Designing a minibinder against a bacterial FAS1-like dehydratase domain

A glycine in one of the target's helices was the site's most distinctive residue: with no side chain, it left its backbone open to a partner. The target was a bacterial FAS1-like dehydratase domain-containing protein, and the binder was a 92-residue helical miniprotein. Nothing was measured in the lab: all structures were computed, and each effect was judged from a model's assessment of the interface.

Target sequence: MKSGKEVMSKSLNQTFQLPIGTLDDARKLIGTKTGPTRSDVPMDLSTAMALCGIIEDPNPNYWHAAVSEEIWGARIVPPAMLKGAFCTLPWYPPGVPRAQRTMGAAIVPLPANTLINVGTEETFHRPIRAGDWLTLTEILESVSDEKQTALGPGYFITTKIEWHDETGALVAEGRNILLRYRVEEEADA

Starting binder: GEKSAKEYFEEILESLEKGKLKEARETLIEFLRYVQLNGFSGSDTPLYFNVAIKLVLIVMRAEKGDEKAKEVLKKAAEAKSIEEIAKIVESN

Folding the sequences together gives this model.
């Protein structure tokens, strides 16, 4: 009897490739810095408020200008906006340069074809202001030995991230912990 | 289990094609919360995140009967890349 499971009919093109190599190759890259990468657009207040409405974040700093101006001297956006901060635009007019962004973990060669983020930590030195232009720098800190995980054997990558504003002041800093592992597409064949 | 941003969006587009707007909205919100807590791999994560925000709003308008929103979602369901989806939703 055939499975009643629905087969997904939609397929989106991948937008990046992961380098393949050895653990020794990966470890030679520890200390490598990617960036600085500048955001293509400033932090957008209306997008931030839309996010707050979607996830039902009631924080008055995001909803009431009088509150945020009194406390911070500016309109502010939630920390989650860092996740969208470095969005490449879908189109640029001729002659406008397109910033290319490469995650520090995405340059690491390993014998694994899949990358997922499994942890993140951020510390903010100030809130993000509407209108901020941010710059991101990332440093490869470590690559683990092969580990057994729930997703199979894989390698943990830790990167350190710093976000600066256009004056060079540190707005936020943190770490990402990522897992590189191999997915076999033909496991059931 | 865990899904990539691409897999989340493939599921979302499938729901949109089938007219399952509530399911599409719920999956989009699940994706947004997941990215907030865990981040996402790849240099295209910011684009998926920003597109998801705009797409939830369009789905909500379509749920209320907005015909222009329904047309946008039909085009989005046919897209082959996140960049195409971004172009389709950017005028909202």
């Amino acid at each position: 009897m055939k499975s009643g499971k629905e087969v997904m009919s939609k397929s989106l093109n991948q937008t990046f490739q992961l380098p393949i190599g050895t653990l020794d190759d990966a470890r030679k890259l520890i200390g490598t810095k990617t960036g600085p990468t500048r955001s293509d657009v400033p932090m957008d207040l209306s997008t931030a408020m839309a996010l707050c409405g979607i996830i039902e974040d009631p924080n008055p700093n995001y909803w009431h200008a009088a509150v945020s101006e009194e406390i911070w001297g500016a309109r502010i956006v939630p920390p989650a906006m860092l996740k969208g901060a470095f969005c490449t635009l879908p189109w640029y007019p001729p002659g406008v340069p397109r910033a290319q962004r490469t995650m520090g973990a995405a340059i690491v060669p390993l014998p694994a074809n899949t990358l997922i983020n499994v942890g993140t930590e951020e510390t903010f030195h100030r809130p993000i202001r509407a209108g901020d232009w941010l710059t991101l720098t990332e440093i490869l800190e470590s690559v683990s030995d092969e580990k057994q995980t729930a997703l199979g054997p894989g390698y943990f990558i830790t990167t350190k991230i710093e976000w600066h504003d256009e004056t060079g002041a540190l707005v936020a800093e943190g770490r990402n912990i990522l897992l590189r592992y191999r997915v076999e597409e033909e496991a059931d064949a | 289990g865990e899904k990539s941003a691409k897999e989340y969006f493939e599921e979302i587009l499938e729901s949109l094609e089938k007219g399952k707007l509530k399911e599409a909205r719920e999956t989009l919100i699940e994706f947004l919360r997941y990215v907030q807590l865990n981040g996402f791999s790849g240099s295209d994560t910011p684009l998926y995140f920003n597109v998801a925000i705009k797409l939830v709003l369009i789905v909500m308008r379509a749920e209320k009967g907005d015909e222009k929103a329904k047309e946008v979602l039909k085009k989005a369901a046919e897209a082959k890349s996140i960049e195409e989806i971004a172009k389709i939703v950017e005028s909202n």

In the starting model, binder helix 3 lay across that glycine, Gly84, and the target's Leu51 and Ile54. Helix 2 reached target Ile55, while helix 1 met the target loop around Lys10 and Leu12. Each round mutated the best design so far, called the reference.

Round 1. N50P with E90F was expected to reduce affinity. Binder Asn50, in helix 3, had hydrogen-bonded to the backbone of target Gly84, and Glu90, in helix 5, had rested against target Pro90. The mutant could not be placed reliably on the target. Proline cannot donate that hydrogen bond and tends to disrupt helices, making it the likelier cause, though the mutations were not separated.

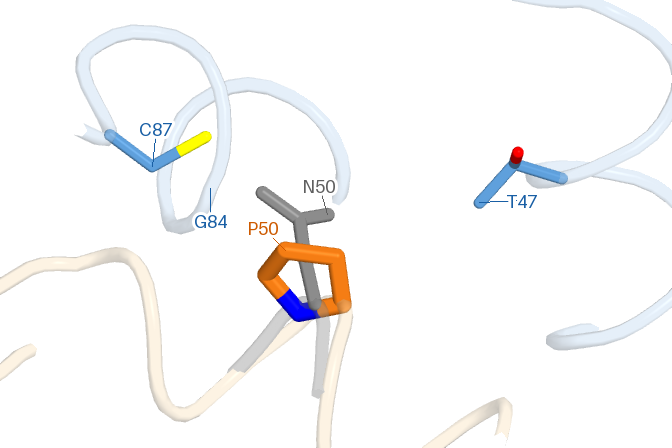
N50P near target Thr47, Gly84 and Cys87, with the old side chain in gray, the new one in orange and target residues in blue. Dashes in these pictures mark polar contacts in a single prediction; the text follows the consensus of the predictions, so the two can differ.

Round 2. F49W and K80L together gave a predicted loss. Binder Phe49, in helix 3, had fitted against target Leu51, Lys83 and Gly84, while the backbone of binder loop residue Lys80 had bonded to target Asn13. Again no dependable binding arrangement emerged. Tryptophan may have been too bulky for the space, but Leu80 could also have contributed.

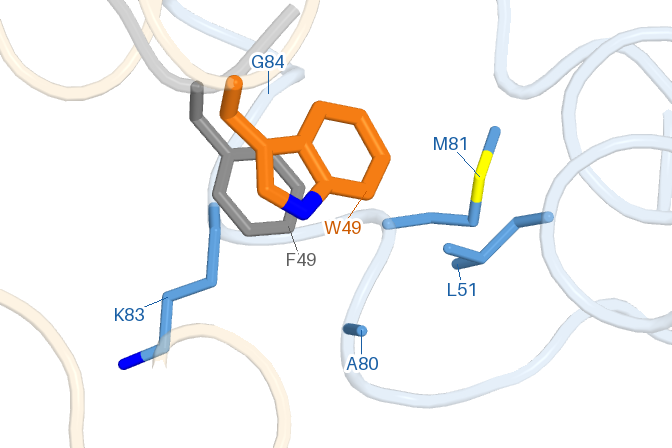
F49W beside target Leu51, Lys83 and Gly84.

Round 3. S43P was predicted to boost binding greatly. In the loop before helix 3, binder Ser43 had only grazed target Phe16, Arg101 and Met103, whereas proline settled against Phe16 and Met103. Its nonpolar ring probably suited this hydrophobic patch and may also have stiffened the loop. Binder Tyr34 and Gly39 gained hydrogen bonds to target Asn117, although Arg33 let go of target Ile55. This design became the reference.

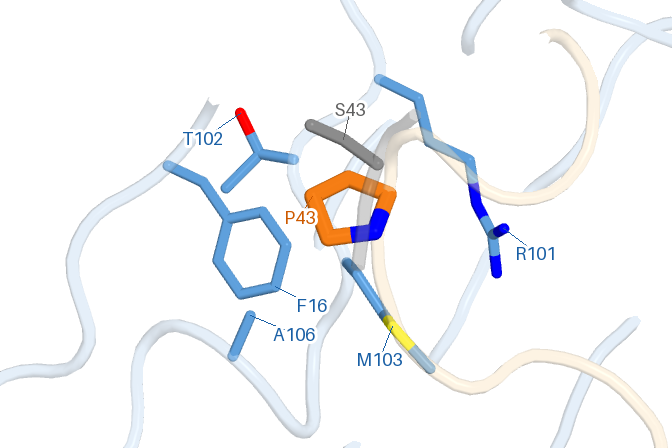
S43P with target Phe16, Arg101 and Met103.

Round 4. With P43D, predicted binding was weaker. Aspartate only skimmed the patch that proline had covered, and neighbouring binder Asp44 lost its packing against target Thr15 and Phe16. Even with target Arg101 nearby, the position seemed to prefer a nonpolar ring to a charge. Pro43 stayed.

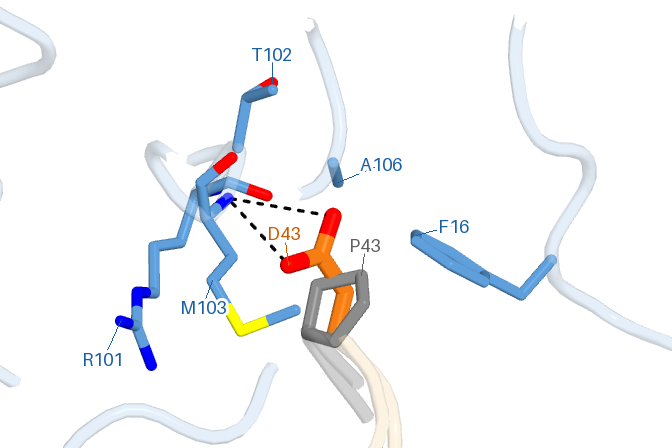
P43D near target Phe16, Arg101, Met103 and Ala106.

Round 5. I12A with K80Y was expected to enhance affinity. Binder position 12, in helix 1, had no lasting target contact before or after, and Tyr80 kept the backbone bonds that lysine had made to target Asn13. Any benefit therefore looked indirect. Helix 2 engaged more closely, with Leu32 meeting target Leu51, and Arg33 and Gln36 meeting target Ile55, while Tyr34 left target Asn117. Both mutations entered the reference.

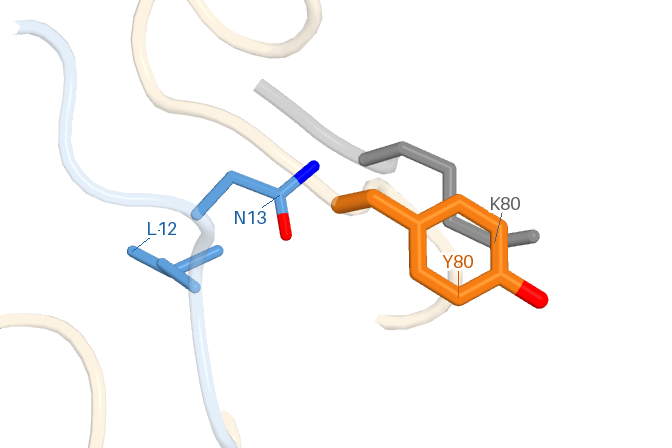
K80Y beside target Leu12 and Asn13.

Round 6. The paired reversions P43S and Y80K produced a large predicted loss. Binder Pro43 had been nestled among target Phe16, Met103, Ala106 and Leu115, a patch that serine scarcely reached. Lys80 retained the backbone bonds to target Asn13, but binder Ala79 lost its bond to target Lys10. The result agreed with round 3 on proline's value, without isolating tyrosine's share.

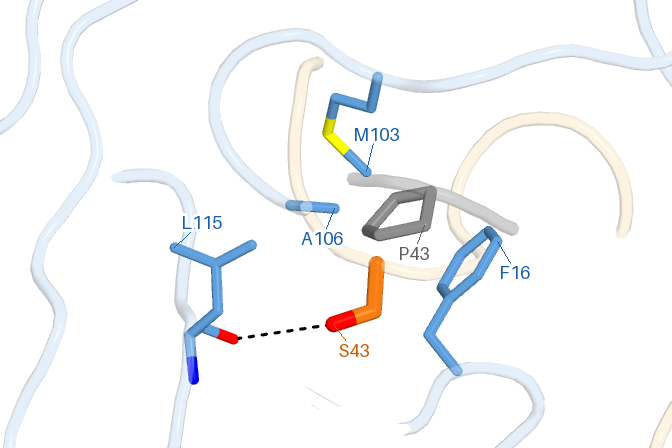
P43S with target Phe16, Met103, Ala106 and Leu115.

Round 7. For Q36F with F40H, the predicted effect was negative. Binder Gln36, in helix 2, had hydrogen-bonded to target Asp57 and the backbone of Ala80. Phenylalanine spread further, reaching target Leu51 and Pro78, but could make neither bond. In the following binder loop, His40 replaced packing against target Asn117 with a hydrogen bond, while Ser41 lost its own bond to that residue. The extra nonpolar contact apparently did not make up for these changes.

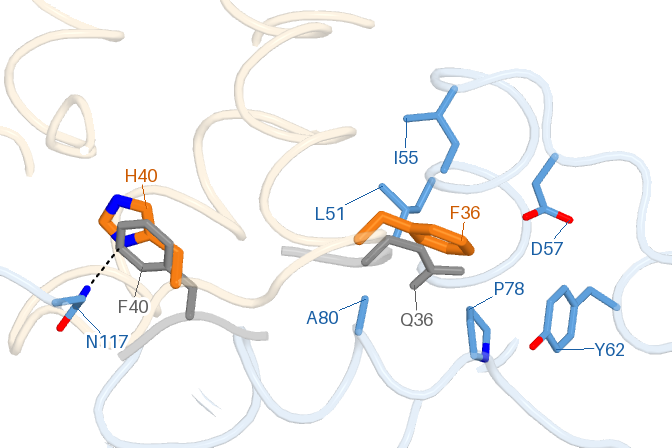
Q36F and F40H among target Leu51, Ile55, Asp57, Ala80 and Asn117.

Round 8. E10K with F49L was predicted to diminish binding sharply. Binder Glu10, in helix 1, had lain along target Lys10, Ser11 and Leu12, bonding to the Leu12 backbone. Binder Phe49 had spanned target Leu51, Ala80, Lys83 and Gly84. The model found no convincing placement for the mutant. A positive charge beside the target's lysine, an underfilled hollow at position 49, or both could have been responsible.

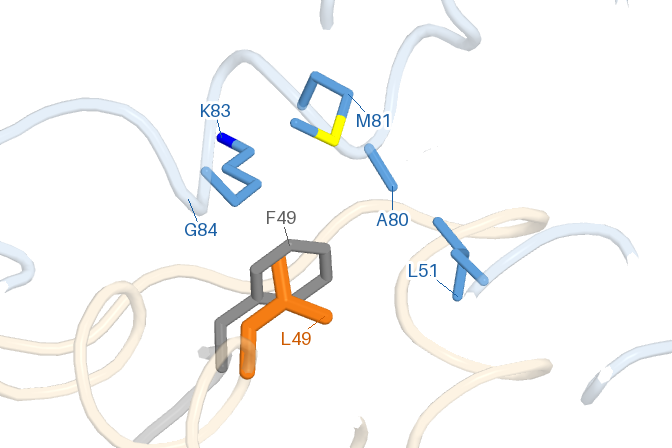
F49L near target Leu51, Ala80, Lys83 and Gly84.

Round 9. Predicted binding was much weaker with Q36L and P46A. Binder Leu36 still touched target Ile55 and Ala80 but, like phenylalanine, gave up glutamine's hydrogen bonds. In helix 3, Ala46 kept proline's contact with target Gly84 and lost the one with Phe86. The salt bridge from binder Glu17 to target Lys10 also disappeared. Each mutation removed something, so neither could be singled out.

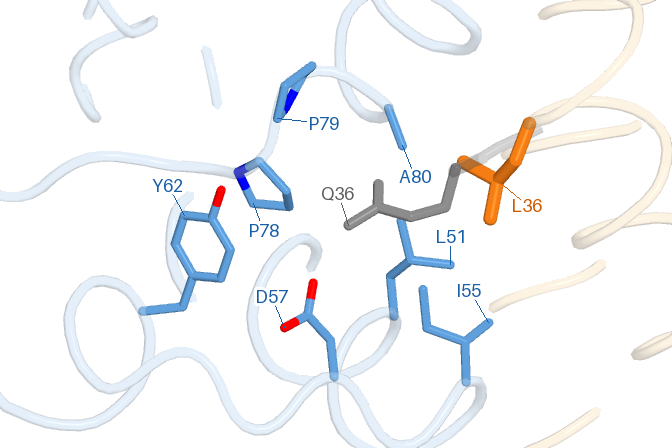
Q36L beside target Ile55, Asp57 and Ala80.

Round 10. F40V left predicted binding essentially unchanged. Valine touched target Met103, where phenylalanine had leaned on Asn117. Binder Tyr34 and Asn38 picked up hydrogen bonds to Asn117, while helix 2 lost some packing against target Leu51 and Ile55. The loop seemed able to accommodate a smaller residue, but with no advantage, the reference kept Phe40.

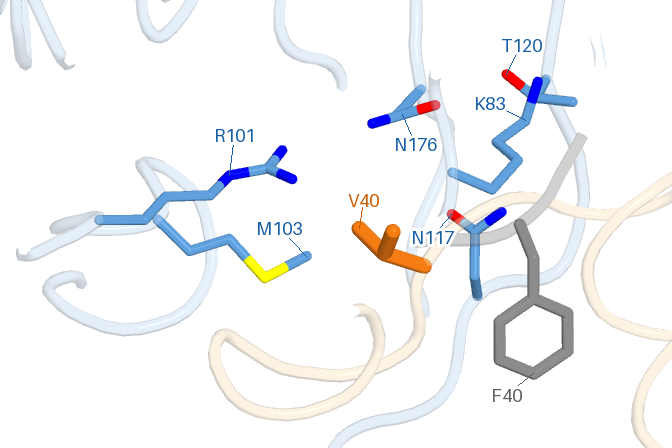
F40V with target Met103 and Asn117.

Round 11. T45E and L47M, both in helix 3, brought a predicted gain. Binder Met47 lay against target Thr88, which leucine had only brushed, perhaps thanks to its longer, more flexible side chain. Glu45 made no persistent contact, whereas threonine had grazed target Lys83. Binder Val35, Asn38 and Phe40 formed new contacts with Lys83, although Gln36 lost its hydrogen bonds and Glu17 its salt bridge. The pair was carried into the reference, with the credit undivided.

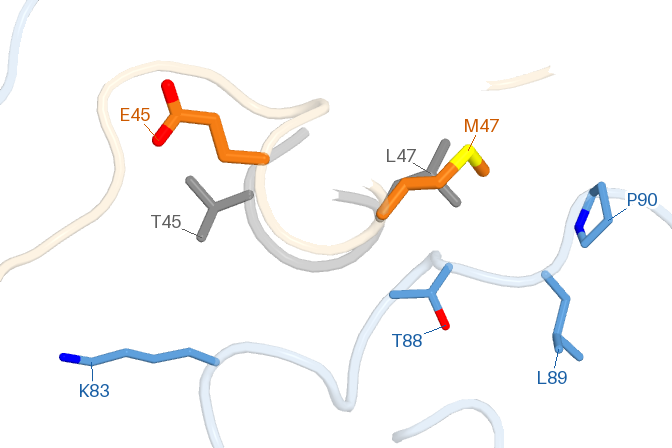
L47M and T45E near target Lys83 and Thr88.

Round 12. E10R with A77G was expected to reduce affinity substantially. Binder Arg10 touched only target Lys10, losing glutamate's hold on Ser11 and Leu12, and binder Lys6 also came away from Leu12. In helix 4, Gly77 lost alanine's backbone bond to target Lys10. As in round 8, a positive charge at position 10 was suspect, though glycine may also have loosened its helix.

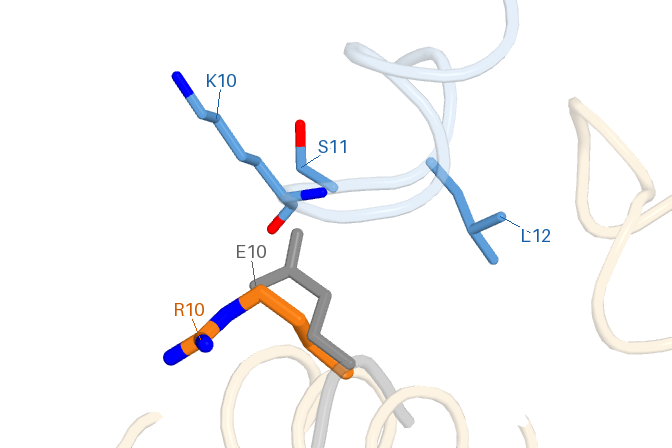
E10R beside target Lys10, Ser11 and Leu12.

Round 13. The predicted effect of Y80D alone was negative. Binder Asp80 still bonded through its backbone to target Asn13, so the local contacts did not explain the result. Further away, binder Leu32 and Gln36 lost their packing on target Leu51 and Ile55, and Val35 lost its bond to target Lys83. Tyrosine may have helped indirectly, by influencing how the binder sat.

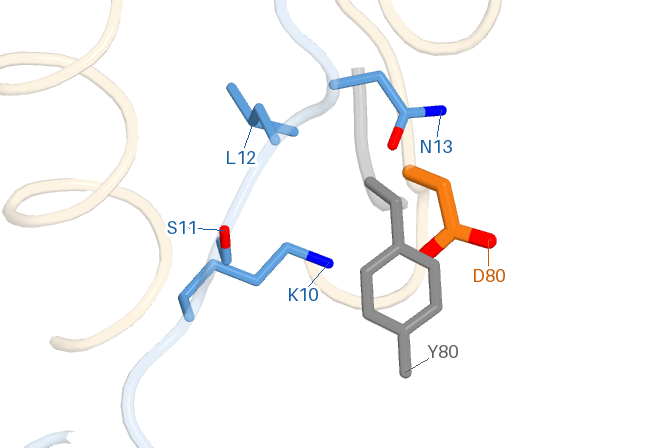
Y80D with target Leu12 and Asn13.

Round 14. A79I with S81G, in the same binder loop, led to a large predicted loss. Ile79 lacked alanine's backbone bond to target Lys10, and Gly81 brushed target Ser11 where serine had brushed Leu12. The binder shifted, and its Lys6 and Glu10 lost contacts with this target loop. Added bulk at position 79 or added flexibility at 81 might have unsettled the fit.

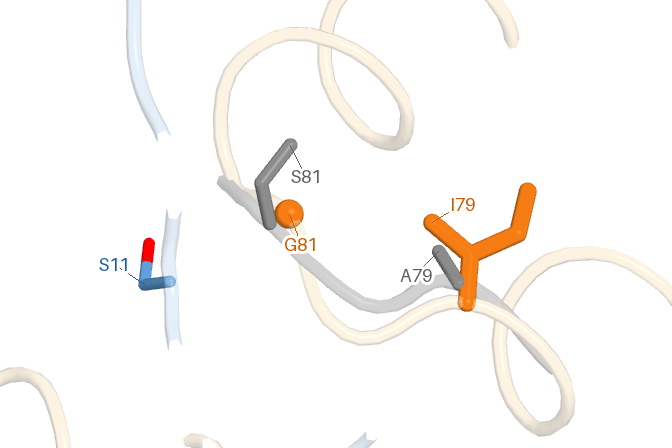
A79I and S81G near target Ser11, with the old binder superimposed on the new pose.

Round 15. I53M made predicted binding far weaker. Both residues touched target Leu51 from helix 3, so that contact alone offered no explanation. The helix 2 contacts lost in round 13 disappeared again. Compact, branched isoleucine may have supported the packing of these helices on the target better than flexible methionine.

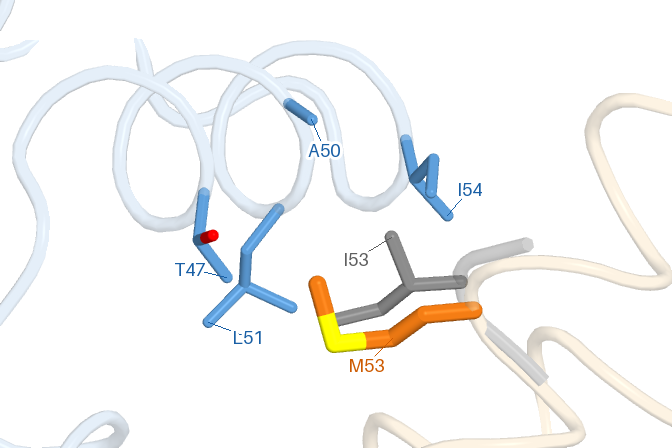
I53M among target Thr47, Leu51 and Ile54.

Round 16. E2R with N50D was predicted to diminish binding markedly. Near the binder's N-terminus, Arg2 packed against target Ile116 and Val118 and bonded to the Asn117 backbone, where glutamate had hardly made contact. Binder Asp50 kept its contact with target Thr88 but lost both packing and the hydrogen bond at Gly84, and helix 2 again lost contacts. Aspartate lacks asparagine's side-chain donor, a plausible cause consistent with round 1, although Arg2 was never tested alone.

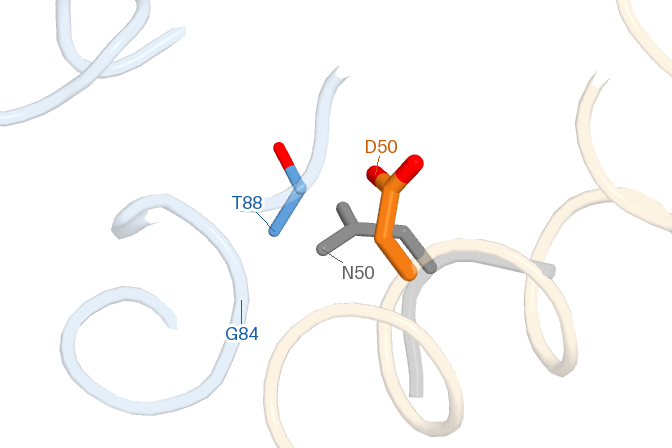
N50D beside target Gly84 and Thr88.

The best design overall came from round 11 and carried I12A, S43P, T45E, L47M and K80Y. Its interface was modelled with confidence, and its predicted binding was much stronger than that of the starting design.

Final binder: GEKSAKEYFEEALESLEKGKLKEARETLIEFLRYVQLNGFSGPDEPMYFNVAIKLVLIVMRAEKGDEKAKEVLKKAAEAYSIEEIAKIVESN

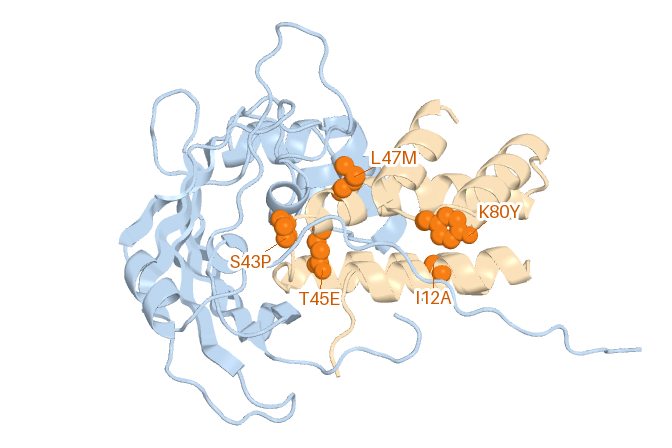
The final complex, with the target in pale blue, the binder in pale orange and side chains that differ from the start as orange spheres.

For this target, the predictions favored nonpolar packing combined with hydrogen bonds to exposed backbone. The clearest preferences, each tested singly, were for binder Pro43 over serine or aspartate on the target's Phe16 and Met103 patch, Ile53 over methionine against target Leu51, and Tyr80 over aspartate beside target Asn13. Binder position 40 tolerated either phenylalanine or valine.

Paired mutations suggested, less firmly, keeping the aromatic ring of binder Phe49 and the amide of Asn50 at target Gly84, acidic Glu10 along the target's Lys10 to Leu12 loop, and polar Gln36 near target Ile55. Met47, reaching target Thr88, was favored in combination with Glu45. The changes to avoid, on the same predicted evidence, were a positive charge at binder position 10, a different size at 49, loss of the donor at 50, and glycine or extra bulk where positions 77, 79 and 81 approached the target loop.